# Glutathione Peroxidase: Reading a Binder Interface One Mutation at a Time

The target is glutathione peroxidase from Rhabditomorpha, possibly one domain of it.

Target sequence: MGGKVGKESNNDDDAMSAHKTIYDFTVKDADGKEVSLSKYKGQVVIVVNVASKCGFTNNHYTELKKLQDKYYDQGLRIAAFPCNQFGGQEPSCEVDIMKFVKETFDYEPDLYAKIDVNGANADPFWTFLKTERGGTLIDAIKWNFTKFLVSRKGHVMKRFAPTTSPMSMTADIEALLEESP

Starting binder, the first baseline: EEISPELEREVRRRFNRIVQRVKESGSFDVEEILRRMQQIDEFMVRRGLSGERALEIVMELFDELERRLREFLQ

Every structure and every verdict on binding below is computed from predicted models; nothing was measured in the laboratory.

## F28→Y

F28 sits in a binder loop, where its ring rests against L137 and I138 of the target. Tyrosine keeps the ring and adds a hydroxyl group. Does that extra polar group help, hurt or pass unnoticed?

The mutation is predicted to be tolerated: affinity stays about level, and the baseline is unchanged. In the model, Y28 forms a hydrogen bond to the backbone of L137, while the binder's L69 loses its contact with that same residue. Perhaps the gain and the loss roughly cancel.

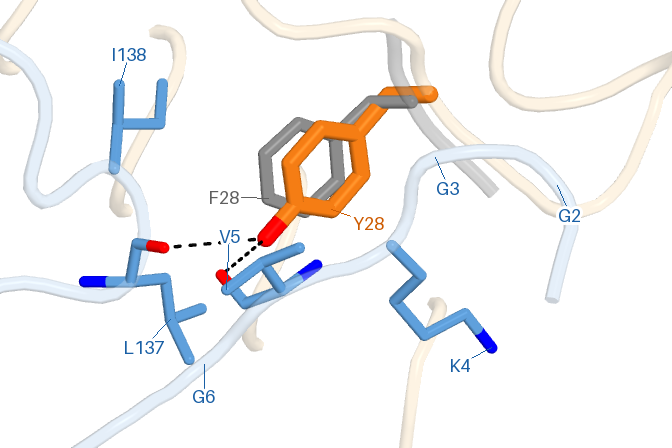
F28→Y in the binder, near L137 and I138 of the target; old side chain gray, new one orange, target residues blue. Here and below, any dashes link polar atoms that lie close in one sampled model; the description keeps to bonds found in a majority of the models.

## L55→M

L55 lies on the binder's third helix and makes greasy contact with the target's F56 and W143. Methionine is also hydrophobic, but longer and more flexible. Is one greasy side chain as good as another here?

Predicted affinity decreases, so L55 stays. The model gives no trustworthy placement for M55, so its contacts can't be read. One possibility is that the longer chain suits the space beside F56 and W143 less well.

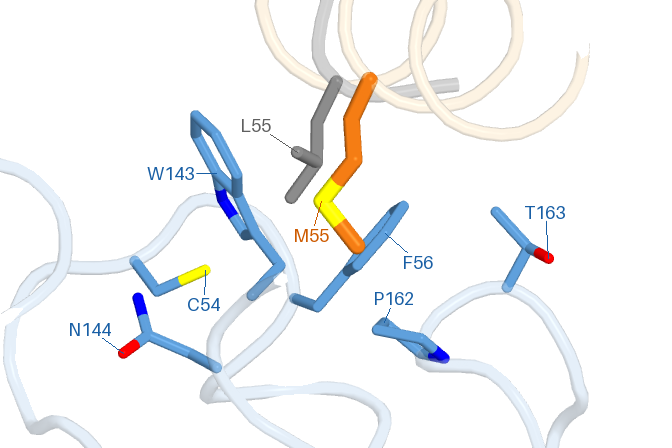
L55→M in the binder, near F56 and W143 of the target.

## M59→V

One helical turn further along, the binder's M59 reaches K142, P162 and T163 of the target. Valine is hydrophobic too, but shorter, and branched close to the backbone. Can it do the same job?

It is predicted to weaken binding by a large margin, and the baseline keeps M59. No reliable pose emerges for the variant. Valine's short side chain probably can't cover the surface that methionine reaches.

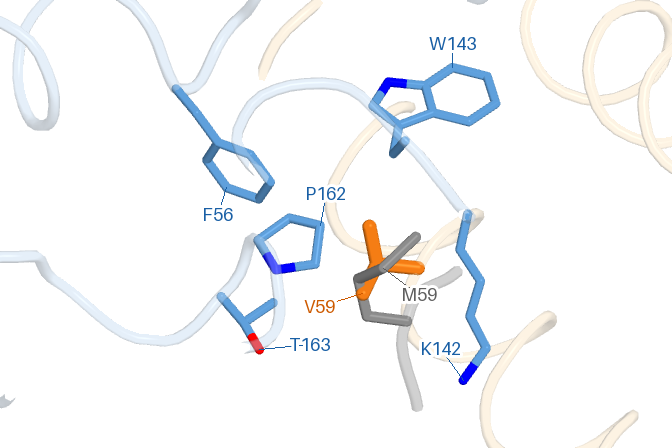
M59→V in the binder, near K142, P162 and T163 of the target.

## L55→R

Back to L55, still set against the target's F56 and W143. This time the replacement is arginine: long, polar and positively charged. Would a charge be welcome between two aromatic residues?

The change is predicted to be damaging, and the baseline stands. Again the modelled pose is too uncertain to show what R55 touches. Arginine's bulk and positive charge may both fit poorly here, though the model can't separate them.

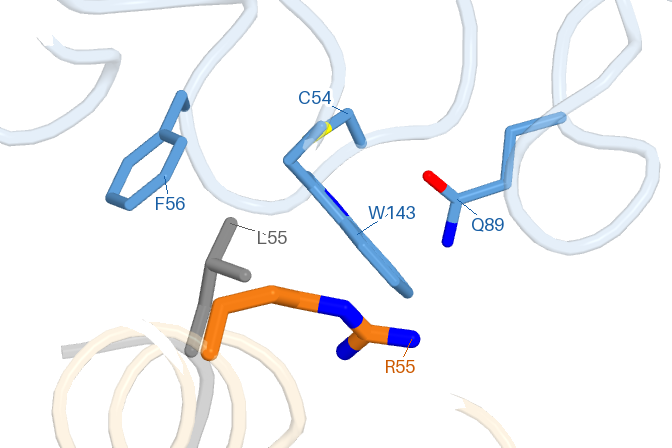
L55→R in the binder, near C54, F56, Q89 and W143 of the target.

## E66→M

E66, on the third helix, is busy. It hydrogen-bonds to the target's T136 and to the backbone of I138, forms a salt bridge with K142, and also rests against T136, L137 and I138. Methionine is of similar length but carries no charge. Can greasy contact make up for the lost polar ones?

Predicted affinity decreases sharply, so E66 remains. The variant has no dependable pose. The likely reason is simple: methionine can't form a salt bridge with K142.

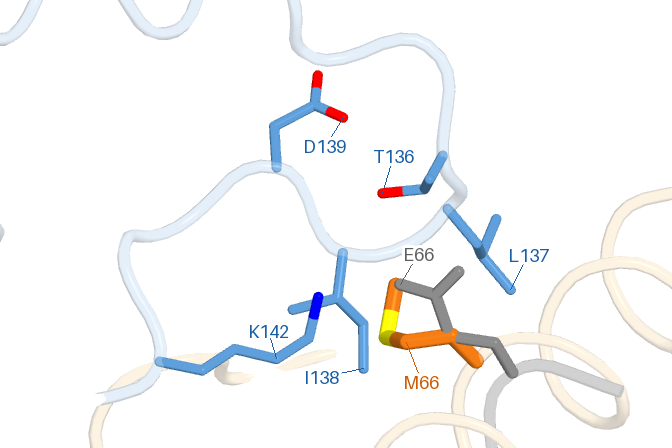
E66→M laid onto the earlier design's pose, near T136, L137, I138 and K142 of the target.

## V58→R

V58 is a small hydrophobic residue on the third helix that only grazes the target's W143. Arginine is much larger and charged. With so little contact at stake, is there room to experiment?

Apparently not: the mutation is predicted to weaken binding, and V58 is kept. Where R58 would settle can't be told from the model. A light contact may still mean a nearby surface, with little space for a long, charged side chain.

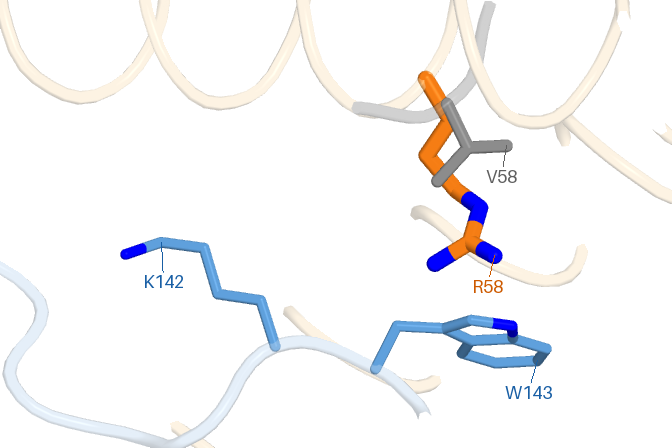
V58→R in the binder, near K142 and W143 of the target.

## E66→Y

E66 is tested again, with its salt bridge to the target's K142 and its hydrogen bonds to T136 and the backbone of I138 at stake. Tyrosine offers a hydroxyl group and a large ring. Is some polarity enough?

This is predicted to be strongly damaging, and the baseline doesn't move. The pose is once more too unsure to interpret. Tyrosine can hydrogen-bond, but it lacks the negative charge that pairs with K142, and it is bulkier.

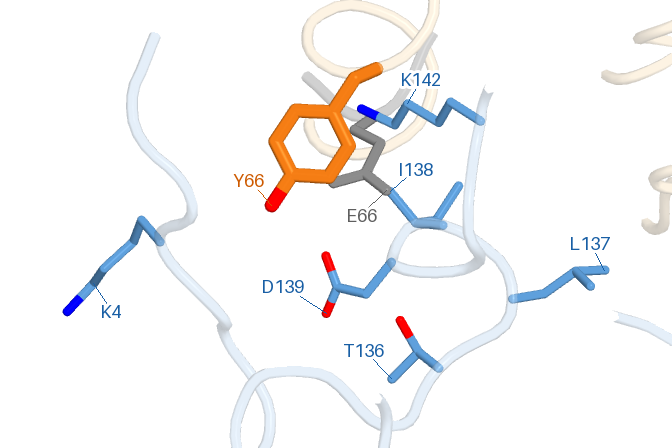
E66→Y in the binder, near T136, L137, I138 and K142 of the target.

## Q38→E

On the second helix, the binder's Q38 hydrogen-bonds to the backbone of the target's Q85 and lies against W143. Glutamate has nearly the same shape, but a negatively charged acid replaces the neutral amide. Does so small a change matter?

It does in the prediction: affinity decreases, and Q38 stays. No confident placement of E38 is available. Since size hardly changes, the added charge is the natural suspect.

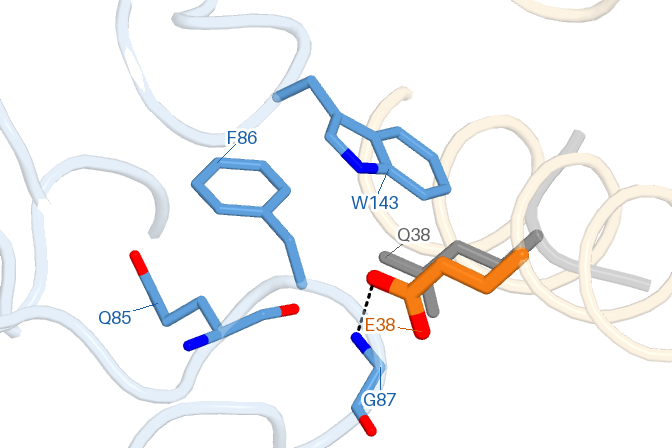
Q38→E in the binder, near Q85, F86, G87 and W143 of the target.

## L55→D

L55 returns, touching the target's F56 and W143 as before. Aspartate is short, polar and negatively charged. What should an acid do in a place that looks greasy?

Predicted affinity increases, and L55→D joins the baseline. D55 still touches F56 and W143, and it adds a hydrogen bond to the backbone of G55. Nearby, the binder's M59 now reaches F56, while E52 and E56 let go of it. The new hydrogen bond, which leucine's side chain could not make, is the likeliest reason.

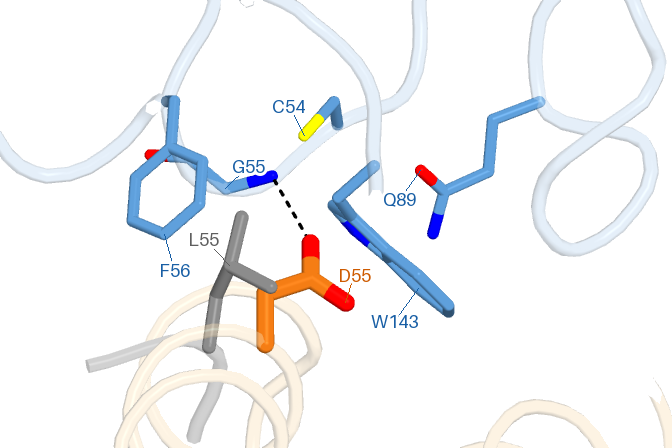
L55→D in the binder, near G55, F56 and W143 of the target.

## D41→H

The baseline now carries D55. On the second helix, the binder's D41 sits against the target's W143. Histidine replaces its negative charge with an aromatic ring. Is that a better neighbor for tryptophan?

The swap is predicted to be strongly advantageous, and it too is carried forward. H41 still rests on W143. Elsewhere, the binder's L34 gains contact with A140, and D55 gains C54 and a hydrogen bond to Q89 while giving up its packing on W143. An aromatic ring probably suits tryptophan better than an acid does, though the shifts around it may contribute.

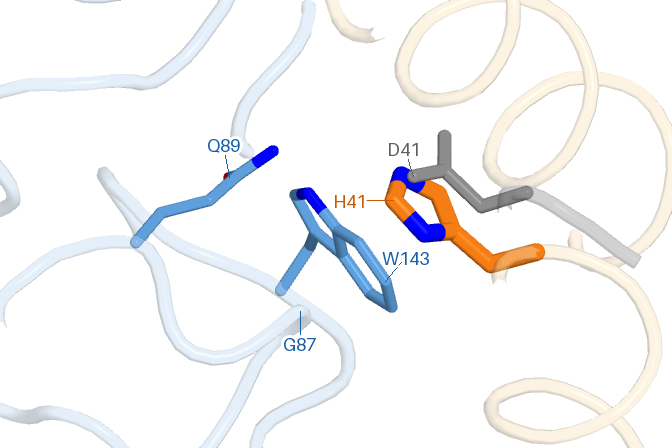
D41→H in the binder, near G87, Q89 and W143 of the target.

## F28→I

With D55 and H41 in place, the binder's F28 touches G3, L137 and I138 of the target. Isoleucine is hydrophobic but has no ring. Is the ring needed?

Seemingly not: predicted affinity barely shifts, and F28 stays by default. I28 keeps only L137, and the binder's L69 loses that residue. In partial exchange, Q38 meets F86 and L65 meets I138. These small trades may balance out.

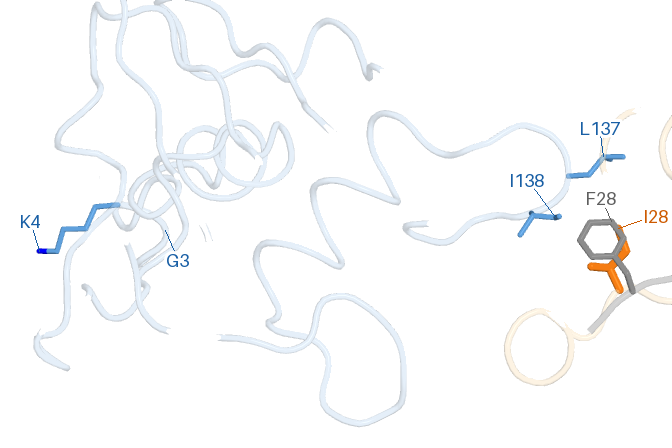
F28→I in the binder, near G3, L137 and I138 of the target.

## M59→L

M59 now touches five target residues: F56, K142, W143, P162 and T163. Leucine is close in size and just as greasy, but branched. Is that near enough?

The mutation is predicted to weaken binding, and the baseline holds. L59 keeps four of the contacts and loses K142. The binder's D55 also trades C54 for W143. Leucine's shorter reach is a plausible cause.

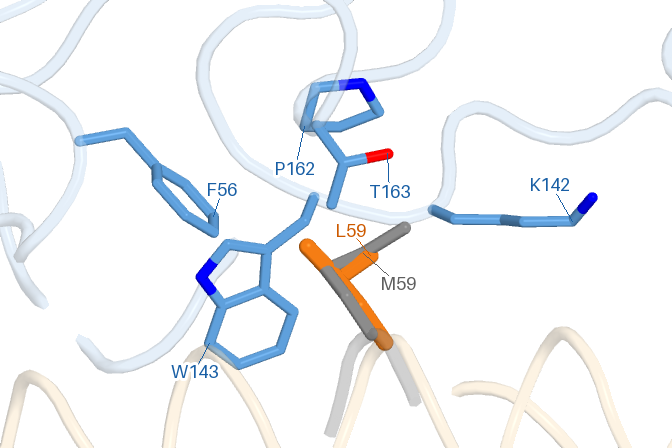
M59→L in the binder, near F56, K142, W143, P162 and T163 of the target.

## M59→Y

If leucine is shorter than methionine, tyrosine is larger, with a rigid ring. Would more surface at position 59 serve the same five target residues better?

Predicted affinity falls steeply, so M59 remains. Y59 touches K142, P162 and T163 and picks up A161, but it loses F56 and W143. A bulky, rigid ring probably can't follow this surface as a flexible methionine does.

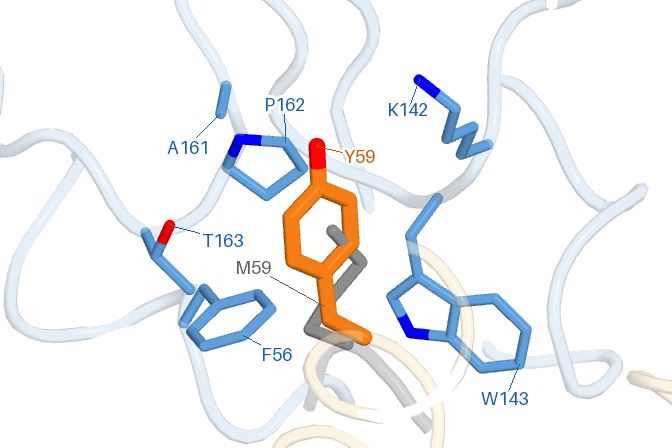
M59→Y in the binder, near F56, K142, W143, A161, P162 and T163 of the target.

## F43→E

F43 is on the second helix and has no steady contact with the target. Glutamate exchanges a large greasy ring for a charge. What happens when the residue isn't part of the interface?

Very little: the change is predicted to be tolerated, and the baseline stays as it is. E43 makes no steady contact either, although the binder's Q38 gains a hydrogen bond to the backbone of Q85. Distance from the target is the simplest explanation.

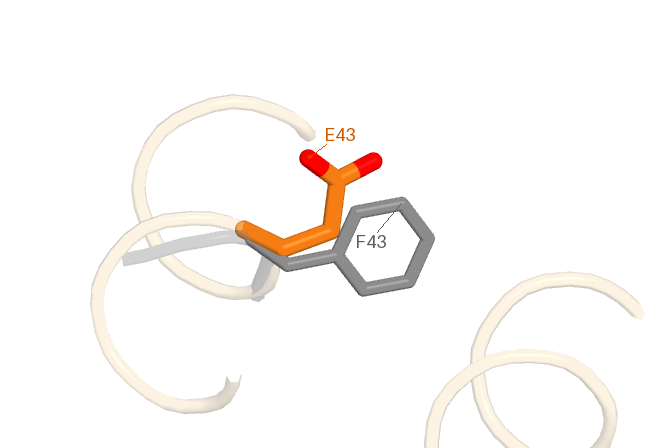
F43→E in the binder, with no target residue close enough to be drawn.

## E56→R

E56, on the third helix, makes only slight contact with the target's F56. Arginine reverses the charge and adds length. Does a reversal at the edge of the interface register?

Predicted affinity is essentially unchanged, and E56 is retained. R56 does rest more firmly on F56, but the binder's D55 loses its contact with C54. The one may offset the other.

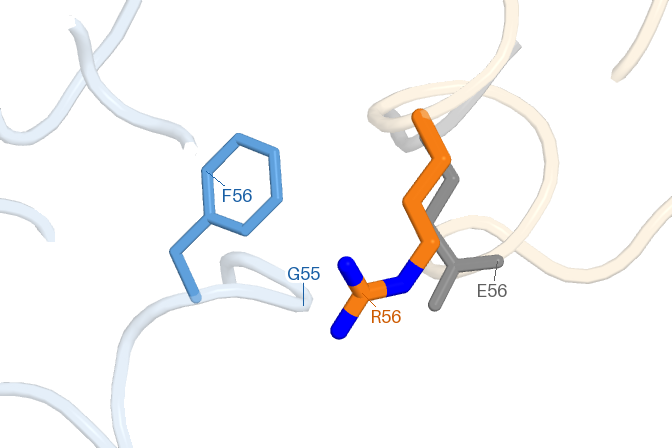
E56→R in the binder, near G55 and F56 of the target.

## E66→N

In the current baseline, E66 hydrogen-bonds to the target's T136 and to the backbone of L137 and I138, and keeps its salt bridge with K142. Asparagine is polar, but shorter and uncharged. Can it hold on to part of that network?

It is predicted to be severely damaging, and E66 stays. N66 merely touches T136; the hydrogen bonds and salt bridge are gone. The binder's D55 and L69 also lose their contacts with C54 and L137. Asparagine probably lacks both the reach and the charge.

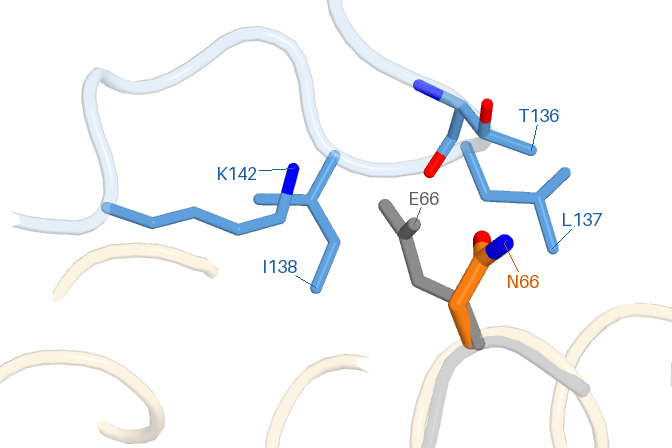
E66→N in the binder, near T136, L137, I138 and K142 of the target.

## D55→M

D55 touches the target's C54 and hydrogen-bonds to the backbone of G55 and to Q89 and W143. Methionine would bring back a greasy side chain. Now that the surroundings have changed, does it fit?

Predicted affinity drops heavily, and D55 is kept. M55 lies against F56 and W143, but every hydrogen bond from this position disappears. Contacts around the binder's Q38, E52 and V58 rearrange as well. Methionine's side chain can't replace those polar links, which is probably the main cost.

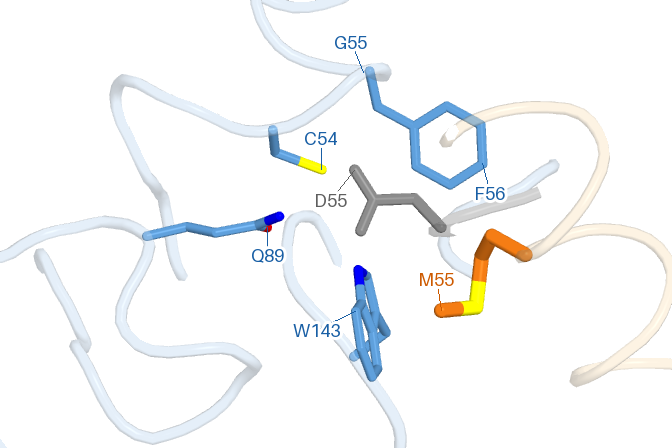
D55→M in the binder, near C54, G55, F56, Q89 and W143 of the target.

## The final design

The overall best is the starting binder with two mutations, L55→D and D41→H. Its predicted affinity is far above the start, and its modelled pose is confident.

Final sequence: EEISPELEREVRRRFNRIVQRVKESGSFDVEEILRRMQQIHEFMVRRGLSGERADEIVMELFDELERRLREFLQ

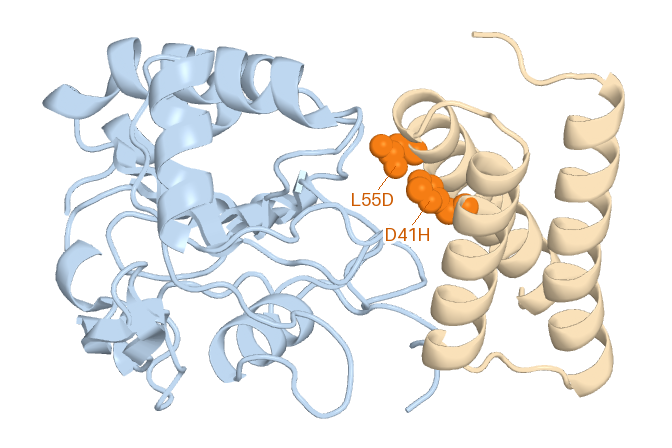
The whole final complex, target pale blue and binder pale orange, with the side chains that differ from the start as orange spheres.

## What this target wants from a binder

The predictions favor a third helix that mixes polar anchors with one flexible greasy contact. Position 66 needs glutamate, facing K142 and the T136 to I138 stretch; methionine, tyrosine and asparagine are all predicted to cost a great deal. Position 55 favors aspartate, which can hydrogen-bond around G55, Q89 and W143; leucine, methionine and arginine all fare worse. Position 59 favors methionine over valine, leucine or tyrosine, so neither a shorter side chain nor a bulky ring is a good substitute. At position 58, a small valine is preferred to arginine.

On the second helix, histidine at 41 is a better predicted partner for W143 than aspartate, and neutral glutamine at 38 is better than glutamate.

Other positions leave more freedom. Position 28 accepts phenylalanine, tyrosine or isoleucine against L137, while 43 and 56 tolerate the changes tried.

What to avoid, then, is losing the acid at 66 or 55, adding one at 38, or crowding position 58 with a long, charged side chain.